Scientist: A phenylalanine sits on a loop of our target, a DUF6221 family protein from Aquipuribacter hungaricus, with the side chains of a nanobody gathered around it.

The target sequence is: MVQRGASLPEQAGPGMVPLDRFVAARLDEDPVTSARERAEAEVKRHLLAAHARTRPFTVHRAGYEFALRVVAGIWADHPDYDPTWRP

The starting nanobody is: QVQLAESGGGLVQPGGSLRLSCSASGGTYPIFYMGWYRQAPGKQRELVASIRMGGPVDTNYADSVKGRFTISRDNVEKRVYLEMNNLKPEDTAVYYCNAIDIFENYWGQGTQVTVSS

Backbone model:
Amino acid sequence: MVQRGASLPEQAGPGMVPLDRFVAARLDEDPVTSARERAEAEVKRHLLAAHARTRPFTVHRAGYEFALRVVAGIWADHPDYDPTWRP
Amino acid sequence: QVQLAESGGGLVQPGGSLRLSCSASGGTYPIFYMGWYRQAPGKQRELVASIRMGGPVDTNYADSVKGRFTISRDNVEKRVYLEMNNLKPEDTAVYYCNAIDIFENYWGQGTQVTVSS
Repeated sequence: MVQRGASLPEQAGPGMVPLDRFVAARLDEDPVTSARERAEAEVKRHLLAAHARTRPFTVHRAGYEFALRVVAGIWADHPDYDPTWRP
Repeated sequence: QVQLAESGGGLVQPGGSLRLSCSASGGTYPIFYMGWYRQAPGKQRELVASIRMGGPVDTNYADSVKGRFTISRDNVEKRVYLEMNNLKPEDTAVYYCNAIDIFENYWGQGTQVTVSS
């Protein structure tokens, strides 16, 4: 059964989810079972935080968007992944 | 380097409409934002409208043009359009295409828009 009545972000597919929200969602879902995995997740969350501090429509935001595209490649097989993010 | 080719502009009566076009070519990195700035004589260059290239649409408009101007994109052609409606004498300026990659802002040569009786 397809779930209905949820907000727009819950009915995603390719191109429906902003890049930063895609990465954040994958980090929230990813099981972490070791200190190494926790450290790697923290690095990615730091990039998300840095991205969020930049203003849209600037070179700085573009740089963090590019970095997040690289990170999103970890989940290139996810149904919500947008192939246009590939660098 | 990124090359910007812009067109449109001209002379129009108050209340009239114009459509500007700009395309980007060249460069090593993706273009993340494109848009339009304008500069009237004796004034500083100011944002008119900007649009995110690729991914979900996101736009930024100057307050003075909201509801009258619409920016749109063609990601395949790396092109943006500015549809300018209900033009006013205050919109008279040279309009510059802008593009942003991860290192630089790039600028077109400018096109004159004159709104006059």

How does this binder meet the target?

Colleague: The structures and binding effects we discuss are all computed, and none is measured. Numbering runs sequentially along each chain, without an antibody scheme. Your phenylalanine is target Phe57, surrounded by binder Tyr33, Ser50, Asp58 and Asn60. Binder Ile100 lies against target Thr58 and Val59, where the loop enters a helix. Binder Phe32 and Ile102 rest along that helix, and binder Arg52 forms a salt bridge with its Glu65.

Scientist: What does Ile100→Leu do in the binder's CDR3?

Colleague: It is predicted to be harmful. Isoleucine contacts target Thr58 and Val59, but the leucine variant cannot be placed reliably, so its contacts offer no explanation. The starting design remains the running best.

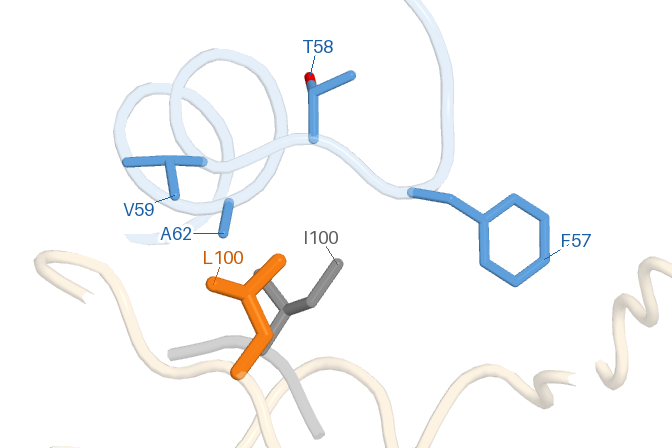
Ile100→Leu, with the old side chain gray, the new one orange, and target Phe57, Thr58, Val59 and Ala62 blue. Only one of the repeated predictions is pictured each time, with dashes for its possible hydrogen bonds; the text goes by what most predictions agree on, which may be fewer bonds.

Scientist: And Glu104→Thr, in the same loop?

Colleague: That replacement is predicted to be harmless, with no gain, and is not kept. Both side chains only graze target Val59, which suggests the negative charge matters little here.

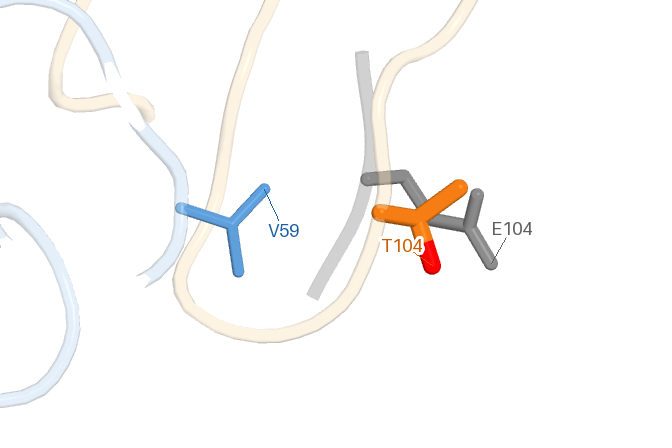
Glu104→Thr beside target Val59.

Scientist: How does Tyr33→Phe fare in CDR1?

Colleague: It gives about as good a predicted binder, and tyrosine stays. Tyr33 contacts target Phe57 and Arg61 and hydrogen-bonds to the Phe57 backbone. Phenylalanine, lacking the hydroxyl, loses that bond but keeps both contacts and adds target Ala62. Binder Arg52 also comes near the similarly charged target Arg61. Either these changes balance, or the ring matters more than its hydroxyl.

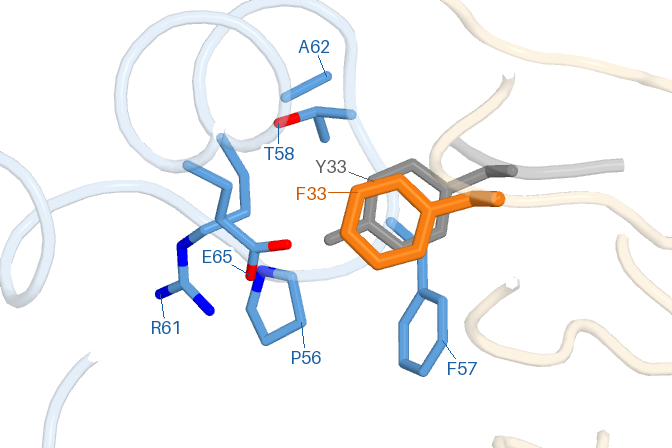
Tyr33→Phe with target Phe57, Arg61 and Ala62.

Scientist: What about Ile102→Met in CDR3?

Colleague: This variant is a better predicted binder and becomes the running best. Isoleucine touches target Ala62, Gly63 and Phe66, whereas methionine touches only Phe66. Its flexible, sulfur-containing chain may suit that aromatic ring well enough to outweigh the lost contacts.

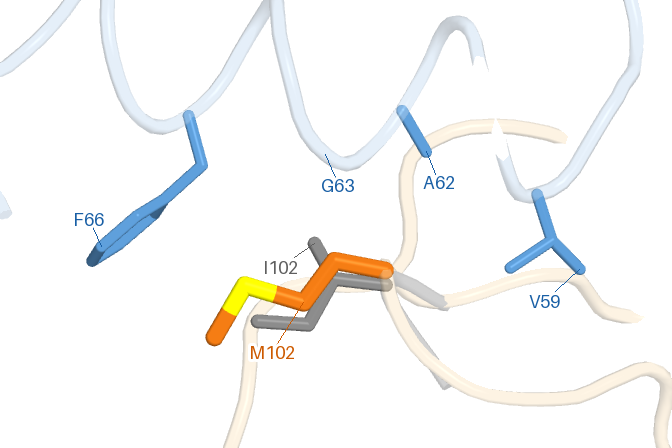
Ile102→Met with target Ala62, Gly63 and Phe66.

Scientist: With Met102 in the binder, what does Ile100→Leu do?

Colleague: It makes a poorer predicted binder, so Ile100 stays. Leucine reaches target Thr58 and Val59 just as isoleucine does. The two have the same size and similar hydrophobicity, so I infer that isoleucine's branch near the backbone fits this spot better.

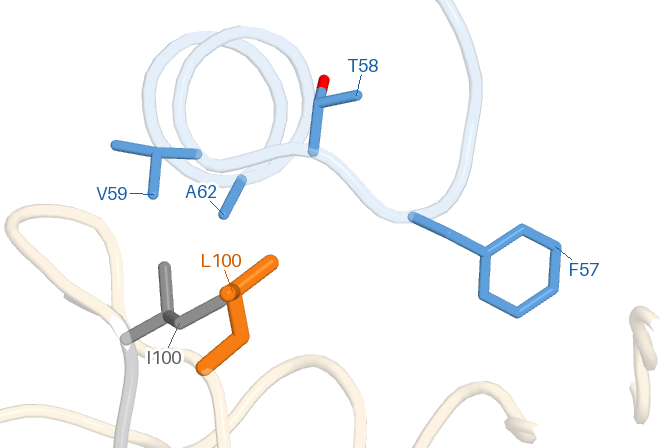
Ile100→Leu with target Phe57, Thr58, Val59 and Ala62.

Scientist: And Glu104→Ser in CDR3?

Colleague: Serine is predicted to be harmless, but brings no benefit and is not carried forward. Like glutamate and threonine, it merely brushes target Val59, as expected of a position at the rim of the interface.

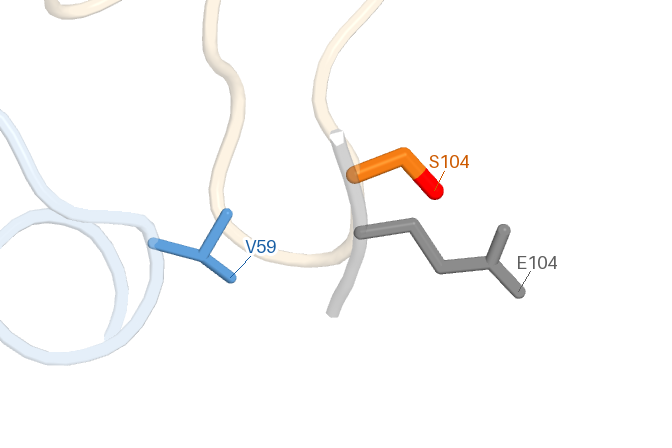
Glu104→Ser beside target Val59.

Scientist: What happens with Phe32→Leu in CDR1?

Colleague: The variant is a comparable predicted binder, so the running best keeps Phe32. Leucine holds on to target Ala62, Glu65 and Arg69 but loses Phe66. Meanwhile binder Tyr33 reaches target Ala62, and binder Met53 and Gly55 gain backbone hydrogen bonds to target Arg69 and Asp82, respectively. The aromatic ring appears dispensable here.

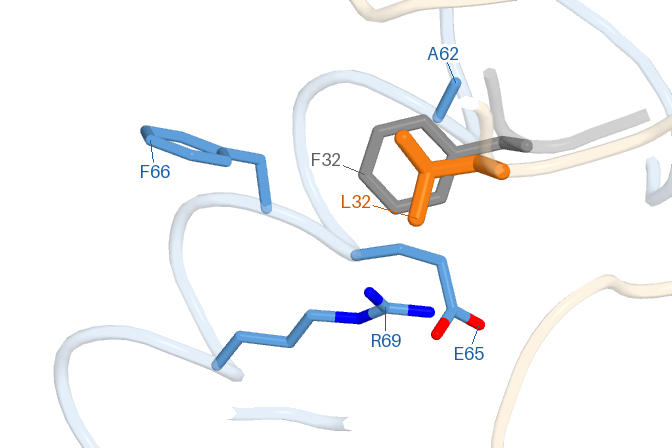
Phe32→Leu with target Ala62, Glu65, Phe66 and Arg69.

Scientist: How about Met102→Val in CDR3?

Colleague: Valine is predicted to be harmful and is dropped. Like methionine, it touches target Phe66, and binder Tyr29 and Tyr33 even gain contacts with target Phe66 and Pro56, respectively. The contacts alone do not explain the decline, though a short, branched side chain may cover the ring less well.

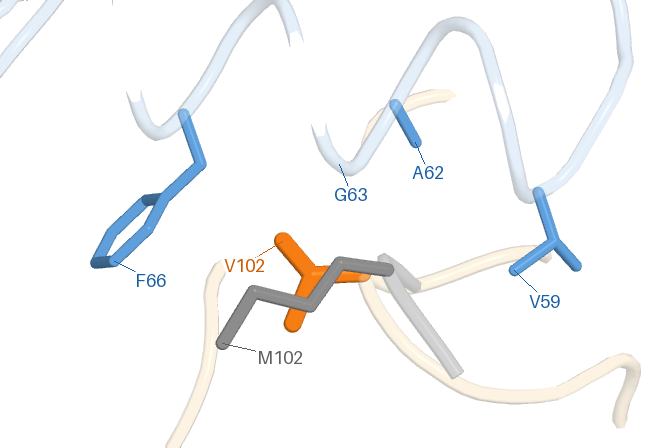
Met102→Val with target Ala62, Gly63 and Phe66.

Scientist: And Met102→Lys?

Colleague: That variant is a poorer predicted binder, so methionine stays. Lysine is also long and flexible, and it still meets target Phe66. Its charged tip is costly to remove from water, however, so this position probably needs nonpolar character as well as reach.

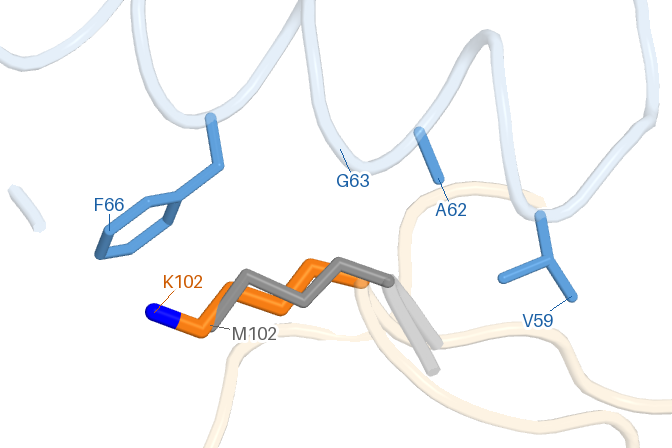
Met102→Lys with target Ala62, Gly63 and Phe66.

Scientist: What does Pro56→Asn do in the binder's CDR2?

Colleague: It is predicted to be helpful, and Asn56 joins Met102 in the running best. Proline only skims target Val17 and Pro18, while asparagine settles against Pro18. Next door, binder Gly55 gains a backbone hydrogen bond to target Thr84. Proline restricts the backbone, so replacing it may let the loop lie closer to the target.

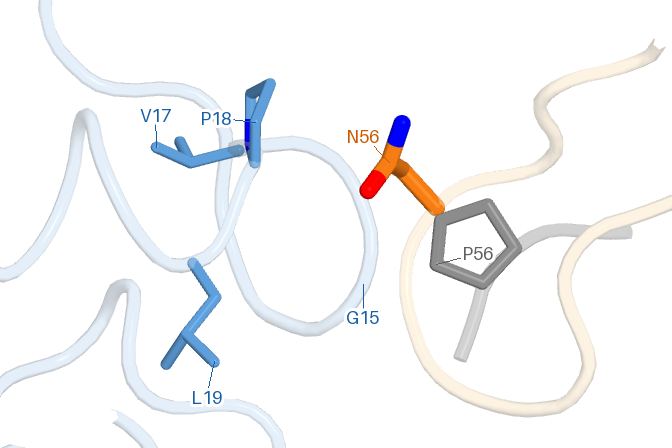
Binder Pro56→Asn with target Val17, Pro18 and Leu19.

Scientist: On that background, what about Met102→Ile?

Colleague: Restoring isoleucine gives a poorer predicted binder, and Met102 is retained. Contacts with target Ala62 and Gly63 return alongside Phe66, but binder Asn56 loses target Pro18. Touching more of the helix again fails to pay, which fits a preference for an unbranched, nonpolar chain here.

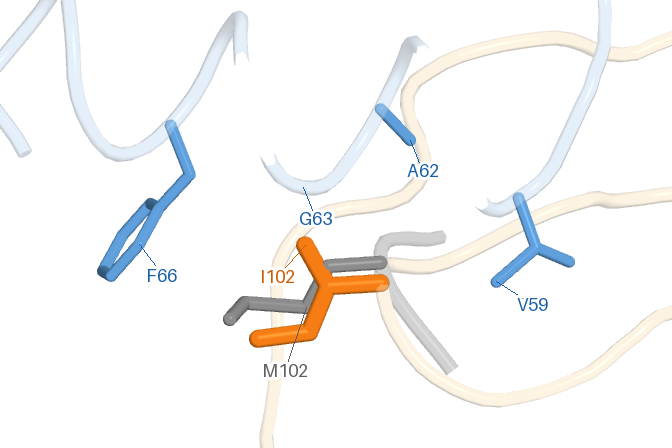
Met102→Ile with target Ala62, Gly63 and Phe66.

Scientist: How does Phe32→Ile fare in CDR1?

Colleague: This is a far better predicted binder, and Ile32 enters the running best. Isoleucine keeps target Ala62, Glu65 and Arg69 and gives up Phe66, which binder Tyr29 now contacts. Binder Tyr33 gains target Ala62, although binder Arg52 approaches the positive charge of target Arg69. A smaller residue may let its neighbours close in on the helix. Yet leucine touches the same target residues without benefit, so isoleucine's shape, or the presence of binder Asn56, probably matters too.

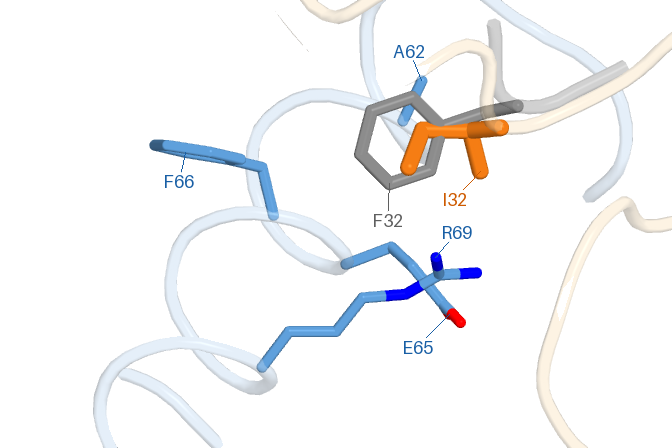
Phe32→Ile with target Ala62, Glu65, Phe66 and Arg69.

Scientist: What about Tyr33→Trp, next along CDR1?

Colleague: Tryptophan is predicted to be very harmful and is not kept. It still touches target Phe57, but loses tyrosine's hydrogen bond to that backbone and its contacts with target Arg61 and Ala62. Binder Ile100 gains Phe57 while binder Asp58 loses it, suggesting that the larger ring disturbs the cluster around this residue.

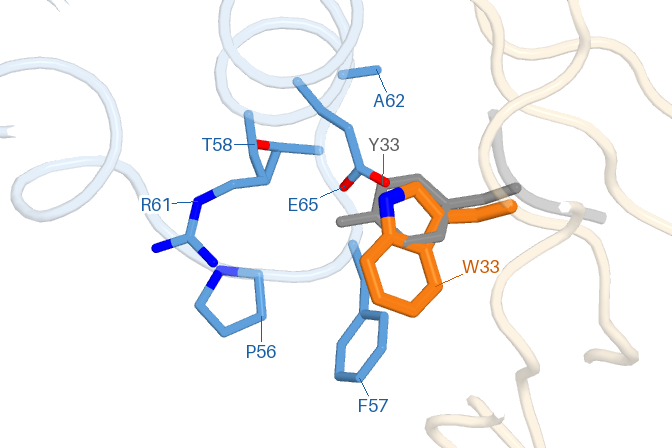
Tyr33→Trp with target Phe57, Arg61 and Ala62.

Scientist: And Gly55→Tyr in CDR2?

Colleague: The result is a far poorer predicted binder, so glycine stays. Its backbone hydrogen bond to target Thr84 gives way to tyrosine contacts with target Leu19, Arg69, Thr84 and Trp85, plus a hydrogen bond to Glu65. Binder Tyr33 and Asn56 also gain hydrogen bonds, to target Glu65 and Trp85, respectively. But binder Tyr29 loses target Phe66, binder Ile32 loses target Glu65, and Tyr33 loses its bond to the target's Phe57 backbone. The added bulk seems to make new contacts at the expense of CDR1's fit.

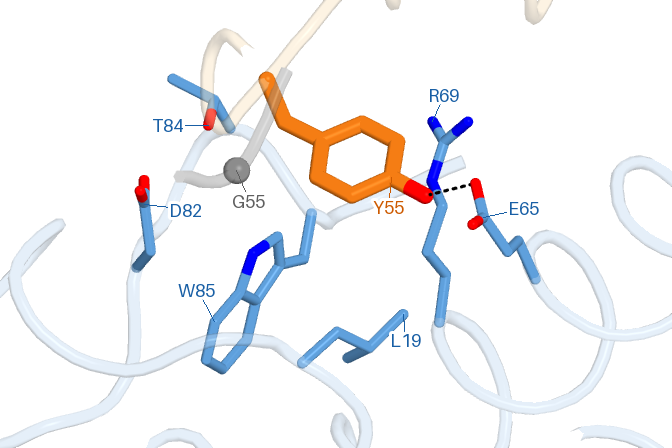
Gly55→Tyr with target Leu19, Glu65, Arg69, Thr84 and Trp85.

Scientist: What does Tyr33→Leu do in CDR1?

Colleague: It is predicted to be very harmful, leaving the running best unchanged. Leucine touches only target Phe57, without tyrosine's hydrogen bond or its reach to Arg61 and Ala62, and binder Tyr29 comes away from target Phe66. Since phenylalanine is tolerated and tryptophan is not, a single aromatic ring looks like the shape that spans the target's loop and helix.

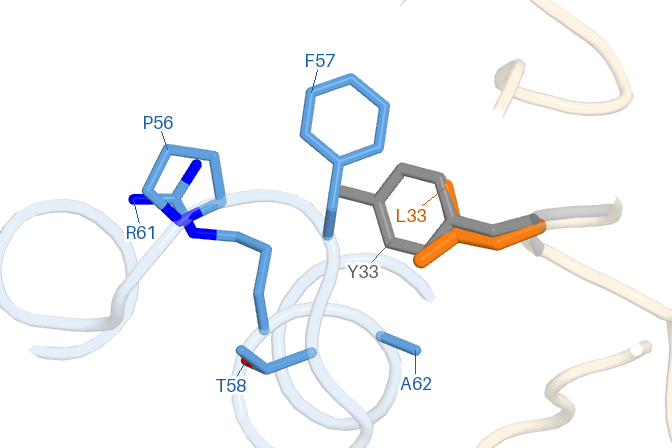
Tyr33→Leu with target Phe57, Arg61 and Ala62.

Scientist: And Ile32→Trp in the same loop?

Colleague: That variant is a much poorer predicted binder and is set aside. Tryptophan keeps target Ala62, Glu65 and Arg69, adds Phe66 and hydrogen-bonds to Glu65, but the nanobody moves on the target. Although binder Met102 gains target Ala62, binder Tyr29 and Pro30 lose Phe66, and binder Met53 loses a backbone hydrogen bond to Arg69. The bulky ring probably crowds out its neighbours.

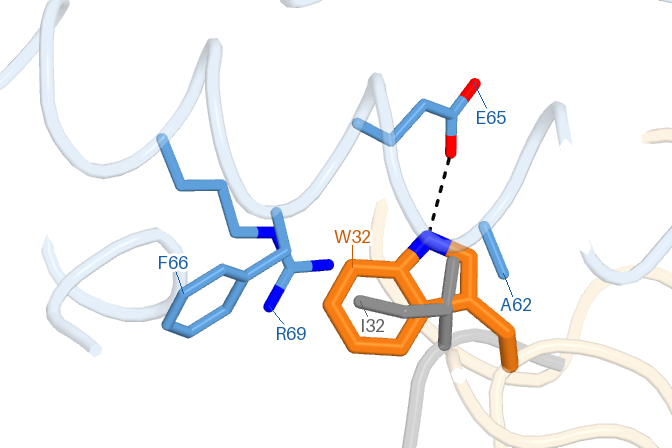
Ile32→Trp with target Ala62, Glu65, Phe66 and Arg69.

Scientist: Which design comes out best overall?

Colleague: The one carrying Phe32→Ile, Pro56→Asn and Ile102→Met. It is a far better predicted binder than the start, and its interface is modelled with confidence.

Its sequence is: QVQLAESGGGLVQPGGSLRLSCSASGGTYPIIYMGWYRQAPGKQRELVASIRMGGNVDTNYADSVKGRFTISRDNVEKRVYLEMNNLKPEDTAVYYCNAIDMFENYWGQGTQVTVSS

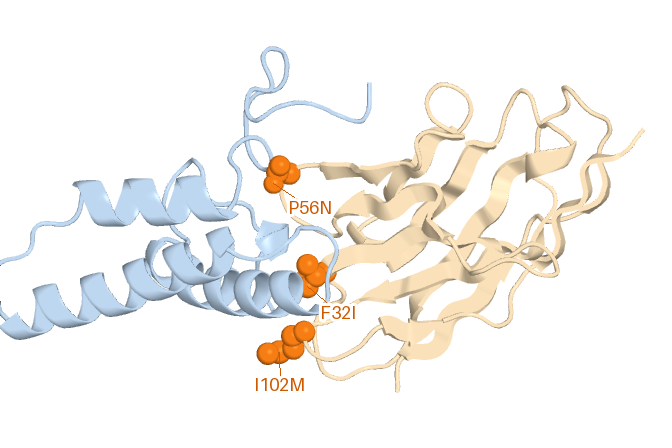
The whole final complex, with the target pale blue, the binder pale orange and side chains that differ from the start as orange spheres.

Scientist: So what does this target want from a binder?

Colleague: The predictions favor a close fit around target Phe57 and along the helix bearing Phe66. On the binder, that means tyrosine or phenylalanine at position 33, compact isoleucine at 32, isoleucine over leucine at 100, and flexible, nonpolar methionine at 102, which shares Phe66 with binder Tyr29 and Pro30. In CDR2 they favor glycine at 55 and asparagine at 56, facing target Thr84 and Pro18. Binder Ser50, Asp58 and Asn60 still flank Phe57, and binder Arg52 keeps its salt bridge to target Glu65, though no variant replaces them. Binder position 104 tolerates small polar residues.

The predictions argue against tryptophan at binder positions 32 or 33, leucine at 33, tyrosine at 55, and branched residues or lysine at 102. Above all, they disfavor added bulk that gains contacts of its own while costing CDR1 its fit against the target.